Changing a nanobody against a toxin-antitoxin translational repressor

The target is the cytotoxic translational repressor of a toxin-antitoxin stability system from a Chloroflexota bacterium.

Target sequence: MKTPAWSEVEAFCRIDGWVEVDEGRSVDHRYYRLVLDDGAVLETRVSHSGKKTMSPGRWKAILRDQLRVSDSDFWACLRNKKPVERPSTPPDESETEQVPAWAAVVLSTRLKMSPAQIAALGRDQAIQLAREAWSKPPG

Starting nanobody, numbered sequentially along the chain: EVQLVESGGGVVQPGGSLRLSCVASRILSRITAMAWYRQTPGNQRDWLATIFSDGTTYYADSVKGRFTVSRDNAKNTVYLQMNSLRPEDTALYYCRDNTFGYWGQGTLVTVSS

Predicted complex (target, then binder):
Amino acid sequence: MKTPAWSEVEAFCRIDGWVEVDEGRSVDHRYYRLVLDDGAVLETRVSHSGKKTMSPGRWKAILRDQLRVSDSDFWACLRNKKPVERPSTPPDESETEQVPAWAAVVLSTRLKMSPAQIAALGRDQAIQLAREAWSKPPG
Amino acid sequence: EVQLVESGGGVVQPGGSLRLSCVASRILSRITAMAWYRQTPGNQRDWLATIFSDGTTYYADSVKGRFTVSRDNAKNTVYLQMNSLRPEDTALYYCRDNTFGYWGQGTLVTVSS
Repeated sequence: MKTPAWSEVEAFCRIDGWVEVDEGRSVDHRYYRLVLDDGAVLETRVSHSGKKTMSPGRWKAILRDQLRVSDSDFWACLRNKKPVERPSTPPDESETEQVPAWAAVVLSTRLKMSPAQIAALGRDQAIQLAREAWSKPPG
Repeated sequence: EVQLVESGGGVVQPGGSLRLSCVASRILSRITAMAWYRQTPGNQRDWLATIFSDGTTYYADSVKGRFTVSRDNAKNTVYLQMNSLRPEDTALYYCRDNTFGYWGQGTLVTVSS
């Protein structure tokens, strides 16, 4: 298993949209944080010794526990300079009673519905009406 | 809490241009990375571009060369300049604050003849 240099882990963090955080104040490490769409917060630390690598066992643990990406996705992110696409629950599969933001924007923009009119719809009604409005733009 | 407000969406013909704005209401100086996404109904949000406070940018291949992200730190605003628009660019466009994980509510872009 190829293991990255710490400089490659840091490049991954920047490409994948992690932000550096000032916690720890360590001269030997930088800390990175990623907030996922479900609210989960991932954290990792990167050694300032950028050219050093790590053991395969440590790399597997970092992938599993800290970065939450596969080895192949990690290297693909560096190659393609594109954030990893992580699975998330689609908004219309949520068990919340709230109208999804995308649906509210479509209803207000294309059908000119007020927030009160949108709030009066049931979630499923709002989604169905928004999908219909999407397929038949006003102009 | 940071509120993000997108604006600049509208209806344009294929080949046209639009400029989207994302204004952060407070504490933007602590936001080191901002991103743009788009979404069509029934699909997950697609990443388009990221800009860091040091000016570094990244783009999805689907928009590279056509879209440009920029940042005005004094105005707490991030822009997405969209050129050579195509019907498949029709979507809701969102900005995201990667520091705190907040999303805007979205602005609708329609590209149709």

All structures and binding outcomes here are computer predictions, with nothing measured in a laboratory.

1. The template, meaning the best design so far, is initially the starting nanobody, whose CDR3 residue G101 just grazes target V35. What does G101N do? The mutant ranks worse, and the model cannot place it reliably on the target. Asparagine may crowd this spot, or the loop may need glycine's backbone freedom. The template keeps G101.

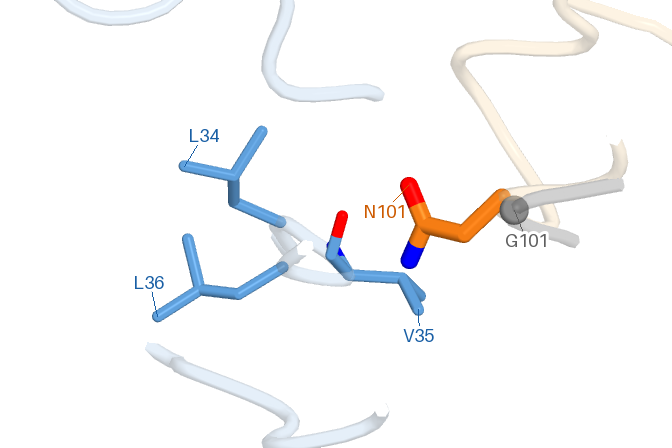
G101N overlaid on the template's pose near target L34, V35 and L36, with the old residue in gray, the new one in orange and the target in blue. The close-ups each come from a single predicted structure, whose polar contacts are dashed; the description keeps to bonds found in a majority of the models.

2. In the binder's CDR2, Y58 rests against R14 and I15 in a target helix, while Y59 only brushes target K81. How do Y58I and Y59N fare together? Computed binding goes down, and the pose becomes uncertain. Losing two aromatic rings could cost packing against the target or support for the loop, but the two changes cannot be judged separately. Both tyrosines stay.

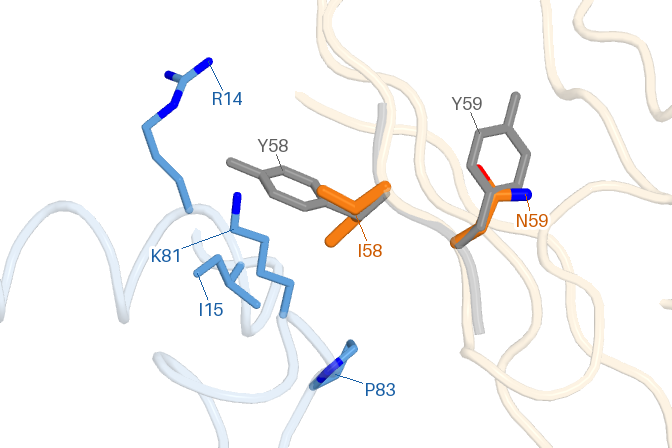
Y58I and Y59N overlaid on the template's pose, with target R14, I15, K81 and P83.

3. Binder D54 in CDR2 forms a salt bridge with target R14, and N98 in CDR3 hydrogen-bonds to the backbone of target G17. What follows from D54L with N98Q? The pair is predicted to diminish binding and is set aside, with no dependable pose to inspect. Leucine cannot pair with arginine's charge, and glutamine carries its amide one carbon farther out, so either might disrupt a polar contact.

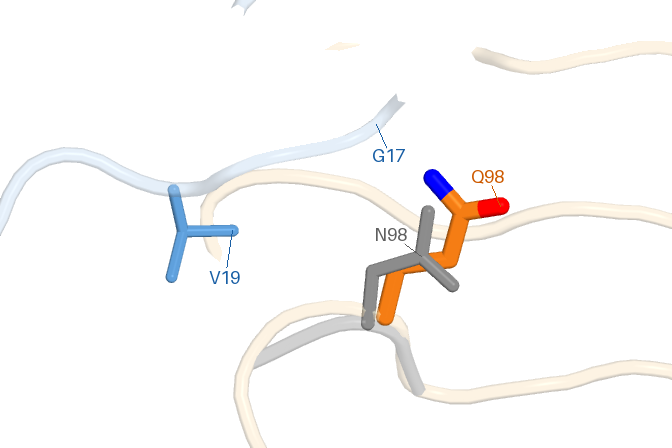
N98Q overlaid on the template's pose beside target G17 and V19.

4. Binder Y58 lies against target R14 and I15, and T99 in CDR3 against target V19. What happens with phenylalanine at both, Y58F and T99F? This mutant ranks better and becomes the template. F58 keeps the contact with I15 but leaves R14. F99 covers target V19 and V21, and its backbone hydrogen-bonds to target R33. Both rings meet nonpolar side chains, which plausibly suits them, though the gain belongs to the pair.

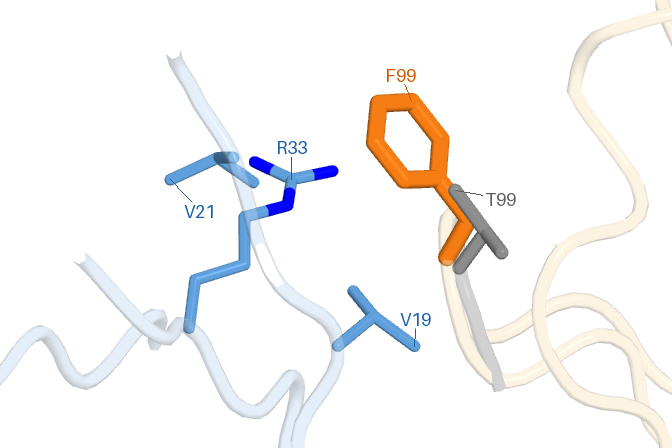
T99F with target V19, V21 and R33.

5. Binder D54 still pairs with target R14, and Y59 sits at the fringe of target K81. What is the effect of D54G and Y59W? Computed binding falls sharply, and the model finds no convincing placement. Glycine removes the salt bridge and loosens the backbone, while tryptophan adds bulk where tyrosine makes little contact. Either could be responsible, and neither is kept.

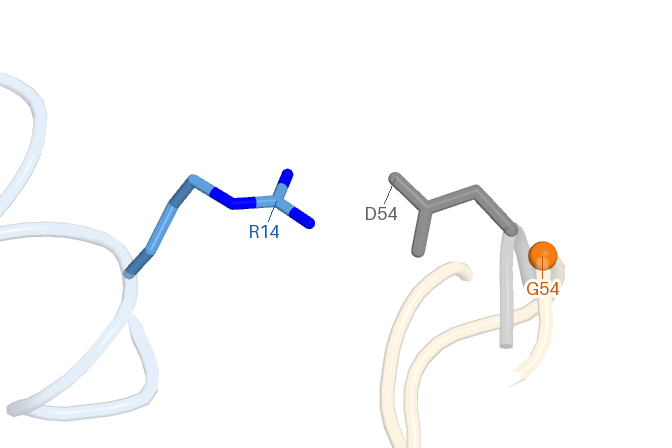
D54G overlaid on the template's pose beside target R14.

6. A33 in the binder's CDR1 makes slight contact with target V19, and F58 leans on target I15. How does leucine serve at both, as A33L and F58L? The mutant ranks far worse, leaving the template as it is. Its pose is too uncertain to read. Leucine may be too long for position 33, or a poor substitute for the flat ring at 58.

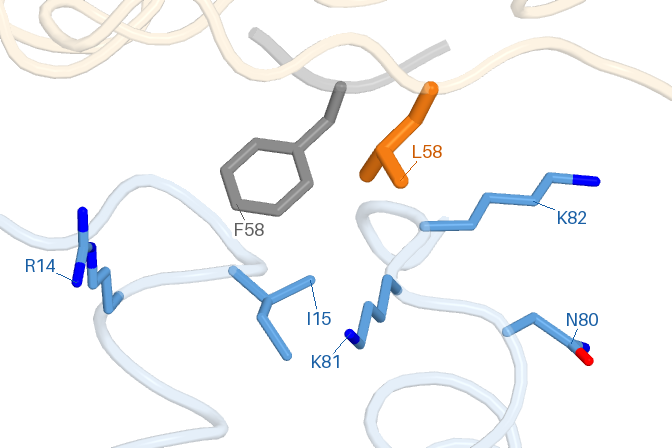
F58L with target R14, I15, N80, K81 and K82.

7. In CDR1, binder T32 skims target V19, while F99 covers target V19 and V21 and bonds through its backbone to target R33. What comes of T32S with F99G? Computed binding drops, so neither change carries forward. S32 now sits against V19, and binder W103 gains a hydrogen bond to target D37, but G99 only grazes target V19 and V35. The new contacts may be too little to offset the lost side chain and added flexibility at 99.

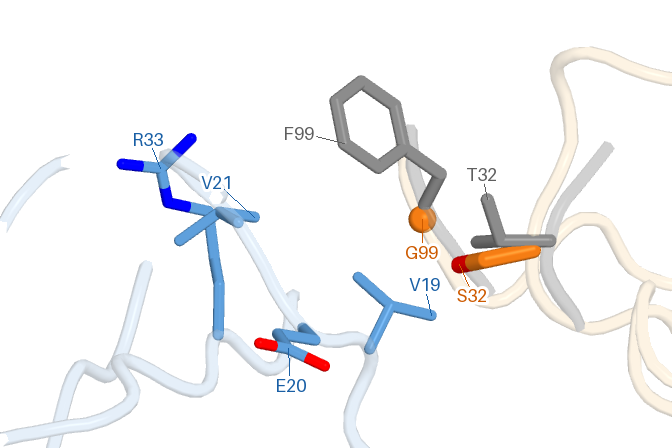
F99G and T32S with target V19, E20, V21 and R33.

8. Binder R96 in CDR3 donates a hydrogen bond to the backbone of V35, in a target strand. What does R96W do on its own? It is predicted to diminish binding greatly, and no trustworthy pose emerges. Tryptophan replaces a flexible, positive side chain with a rigid, neutral one, probably a poor match for a site next to the acidic target D37. R96 remains in the template.

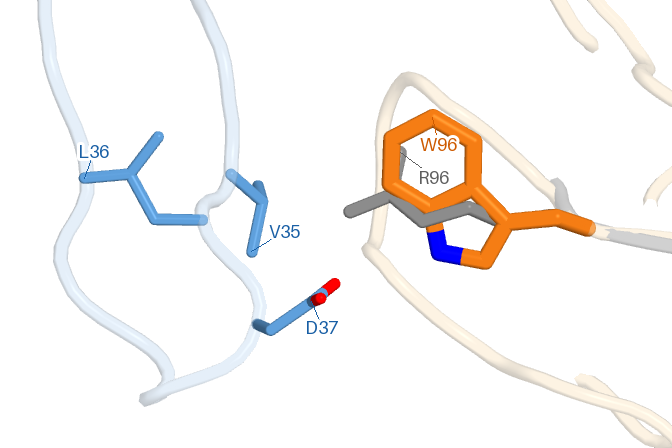
R96W overlaid on the template's pose near target V35, L36 and D37.

9. The ring of binder F52, in CDR2, lies against target R14. How does F52I compare? It ranks far worse and is dropped, with the model unsure where the nanobody sits. An aromatic face can pack along an arginine and attract its positive charge. Isoleucine is also hydrophobic but offers no such face, which suggests that the ring itself matters.

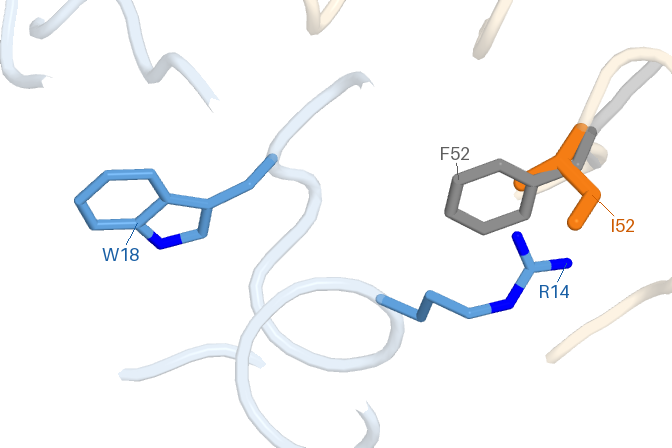
F52I overlaid on the template's pose with target R14 and W18.

10. Binder F52 contacts target R14, while F99 contacts target V19, V21 and, through its backbone, R33. What about F52E together with F99V? Computed binding declines, the placement is unreliable, and the template stands. Glutamate could in principle pair with R14, but it gives up the ring, as isoleucine does. That loss is a reasonable suspect, although the smaller, branched valine at 99 may also contribute.

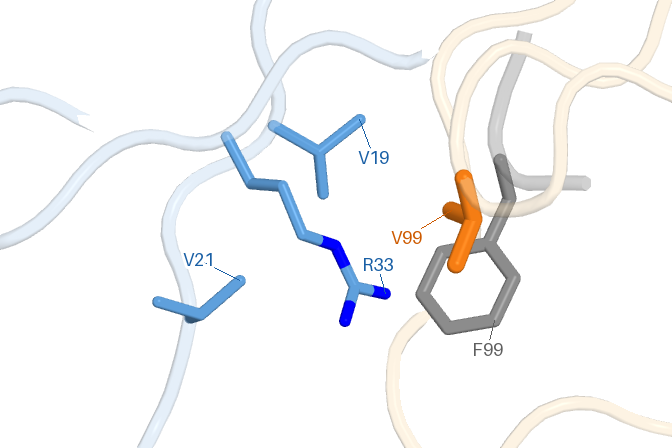
F99V with target V19, V21 and R33.

11. Binder N98 reaches the backbone of G17 in a target loop. What happens with N98T alone? The mutant ranks much worse and has no well-defined pose, so N98 stays. Threonine can form hydrogen bonds too, but it is shorter and branches close to the backbone. The contact probably depends on the reach and geometry of asparagine's amide.

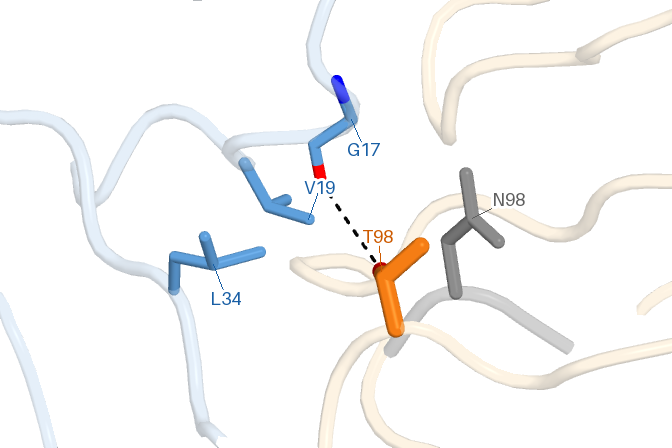
N98T with target G17, V19 and L34.

12. Binder F99 spreads over target V19 and V21, with its backbone bonded to target R33. How does F99D turn out? The change is predicted to boost binding, and this mutant is the new template. D99 retains only the packing against V19, so the contacts do not explain the gain. A negative charge may be welcome near target R33, though no salt bridge appears. A large ring at 99 is evidently unnecessary in the model.

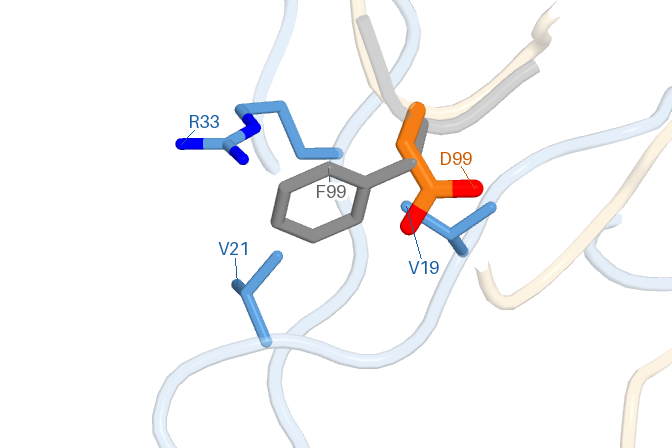
F99D with target V19, V21 and R33.

13. Binder A33 lightly touches target V19. Binder R96 bonds to the backbone of target V35 and, in this template, also forms a salt bridge with target D37. What do A33V and R96K do together? Computed binding goes up, and both enter the template. Binder V33 packs against target G17 and V19, while binder T32 loses its packing on V19. K96 keeps the salt bridge without the bond to V35. Valine may fill a small gap while lysine preserves the useful charge, but their separate effects are unknown.

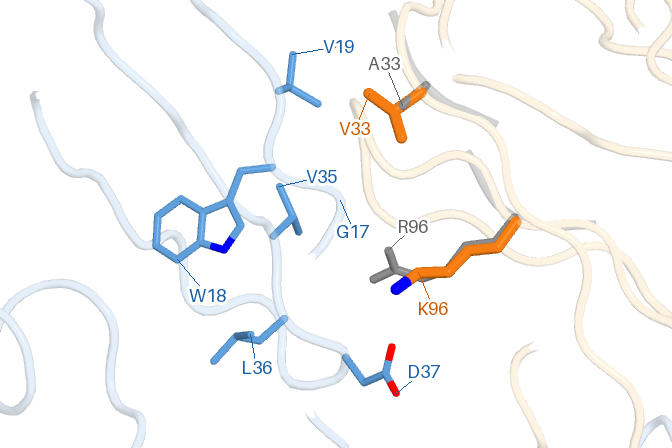
R96K and A33V with target G17, W18, V19, V35, L36 and D37.

14. Binder Y59 has only a glancing contact with target K81, and K96 pairs with target D37. Where do Y59V and K96D lead? To a mutant that ranks far worse and cannot be positioned with any certainty. Aspartate at 96 would face another negative charge, so repulsion is a likely cause, though valine at 59 cannot be cleared. Both changes are discarded.

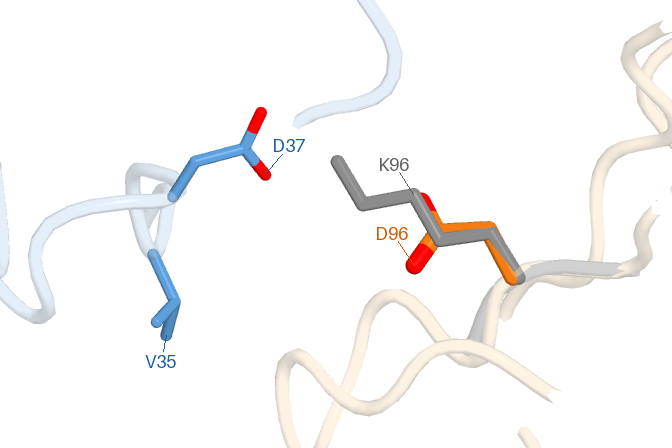
K96D overlaid on the template's pose near target V35 and D37.

15. Binder F58 rests on target I15. D99 rests on target V19, and in this template its backbone hydrogen-bonds to target R33. How do F58W and D99N perform? Computed binding goes down steeply, and the template is unchanged. W58 touches both I15 and target K81, while N99 keeps V19 but loses the bond to R33. The bigger ring or the missing charge could be at fault, and the added contact does not rescue the pair.

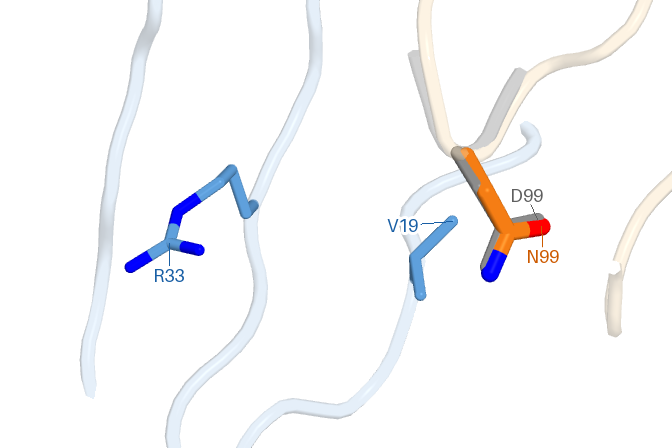
D99N with target V19 and R33.

16. In CDR2, binder D54 pairs with target R14 and F58 meets target I15. What results from D54H with F58Y? The mutant ranks far worse, lacks a credible pose and is not kept. Tyrosine is compatible with a bound pose in the starting design, so suspicion falls more on histidine, which cannot supply the negative charge that R14 pairs with. That remains an inference from a double change.

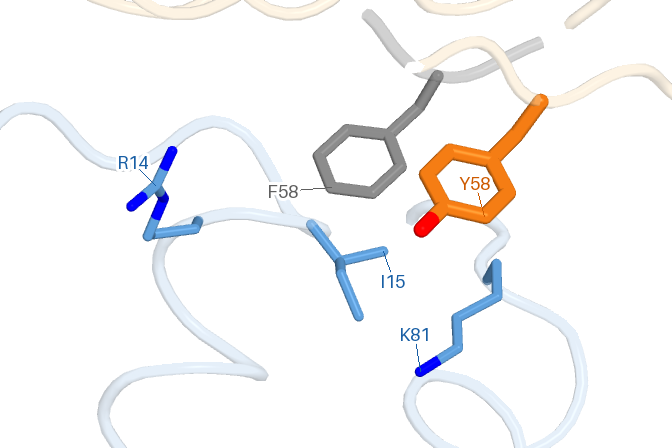
F58Y with target R14, I15 and K81.

17. Binder F58 contacts target I15, and N98 bonds to the backbone of target G17. What if F58Y comes with N98S? The predicted loss of binding is large, and the model again settles on no reliable pose. Serine may be too short to reach G17, in keeping with the result for threonine, but the hydroxyl restored at 58 could also play a part. The template retains F58 and N98.

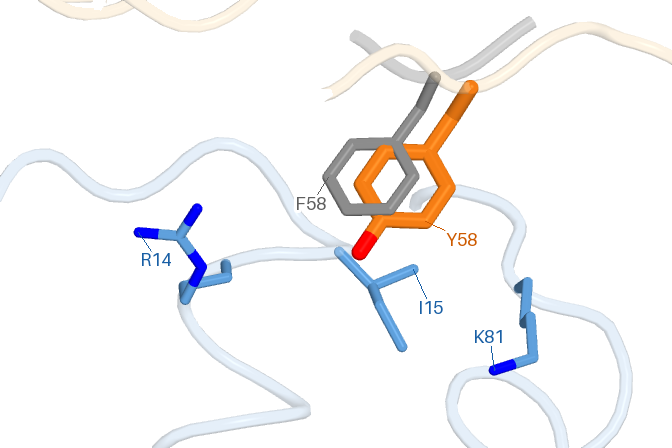
F58Y beside target R14, I15 and K81.

18. With binder F58 sitting against target I15, what does F58W do by itself? Computed binding drops a long way, so phenylalanine stays. W58 still packs against I15, and the contacts offer no clear explanation, though the larger ring may fit awkwardly. This change alone could account for the result in trial 15, leaving the effect of D99N unresolved.

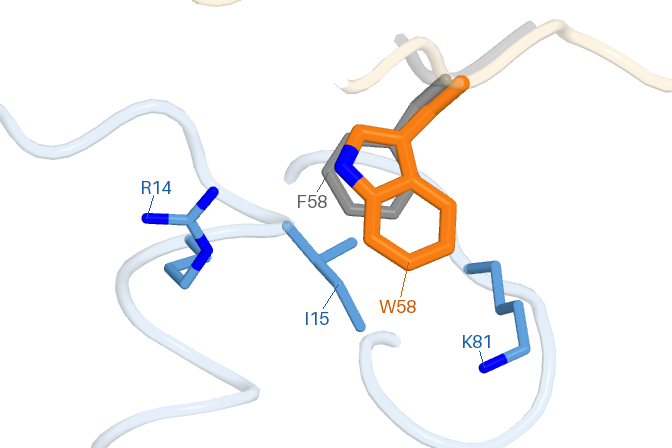
F58W with target R14, I15 and K81.

The best design overall is the mutant from trial 13, which differs from the start by A33V, Y58F, R96K and T99D. It ranks far better than the starting nanobody, and its predicted interface is of moderate confidence.

Final sequence: EVQLVESGGGVVQPGGSLRLSCVASRILSRITVMAWYRQTPGNQRDWLATIFSDGTTFYADSVKGRFTVSRDNAKNTVYLQMNSLRPEDTALYYCKDNDFGYWGQGTLVTVSS

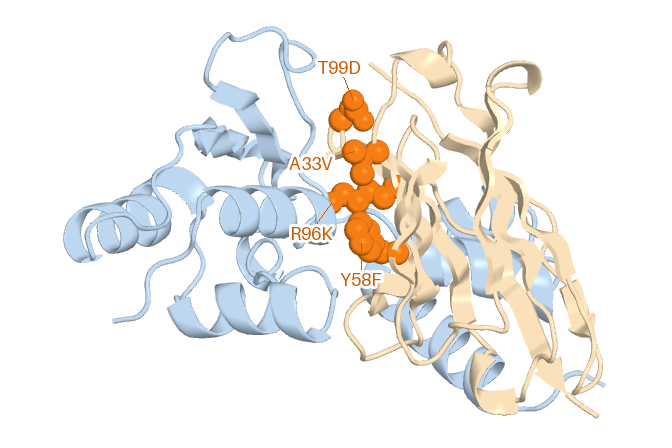
The whole final complex, with the target in pale blue, the binder in pale orange and the side chains that differ from the start as orange spheres.

Around target R14 and I15, the predictions favor an aromatic ring at binder position 52, aspartate at 54 and phenylalanine at 58, with binder T56 also hydrogen-bonding to R14. Around target G17 and V19, they favor a modest hydrophobic side chain such as valine at 33, asparagine at 98 and aspartate at 99. Target D37 is best met by a positive charge at 96, and it also accepts a hydrogen bond from binder W103. The preferences at 33 and 54, and for lysine over arginine at 96, rest on paired changes.

The nanobody's framework carries the rest of the modelled interface. Its T40, P41, T90, L92 and L108 together pack against a helical surface formed by target W102, V105, T109, R110 and W134. Binder T110 hydrogen-bonds to target R110, and binder W47 lies against target K82 and P83. These largely nonpolar contacts seem worth preserving, although no mutant tests them.

The clearest things to avoid, each tested alone, are isoleucine at 52, tryptophan at 58 or 96, threonine at 98 and, less severely, asparagine at 101. Paired changes also argue against removing the acid at 54, replacing Y59 or reversing the charge at 96. Overall, the predictions favor matched charges and closely fitted side chains over simply adding bulk.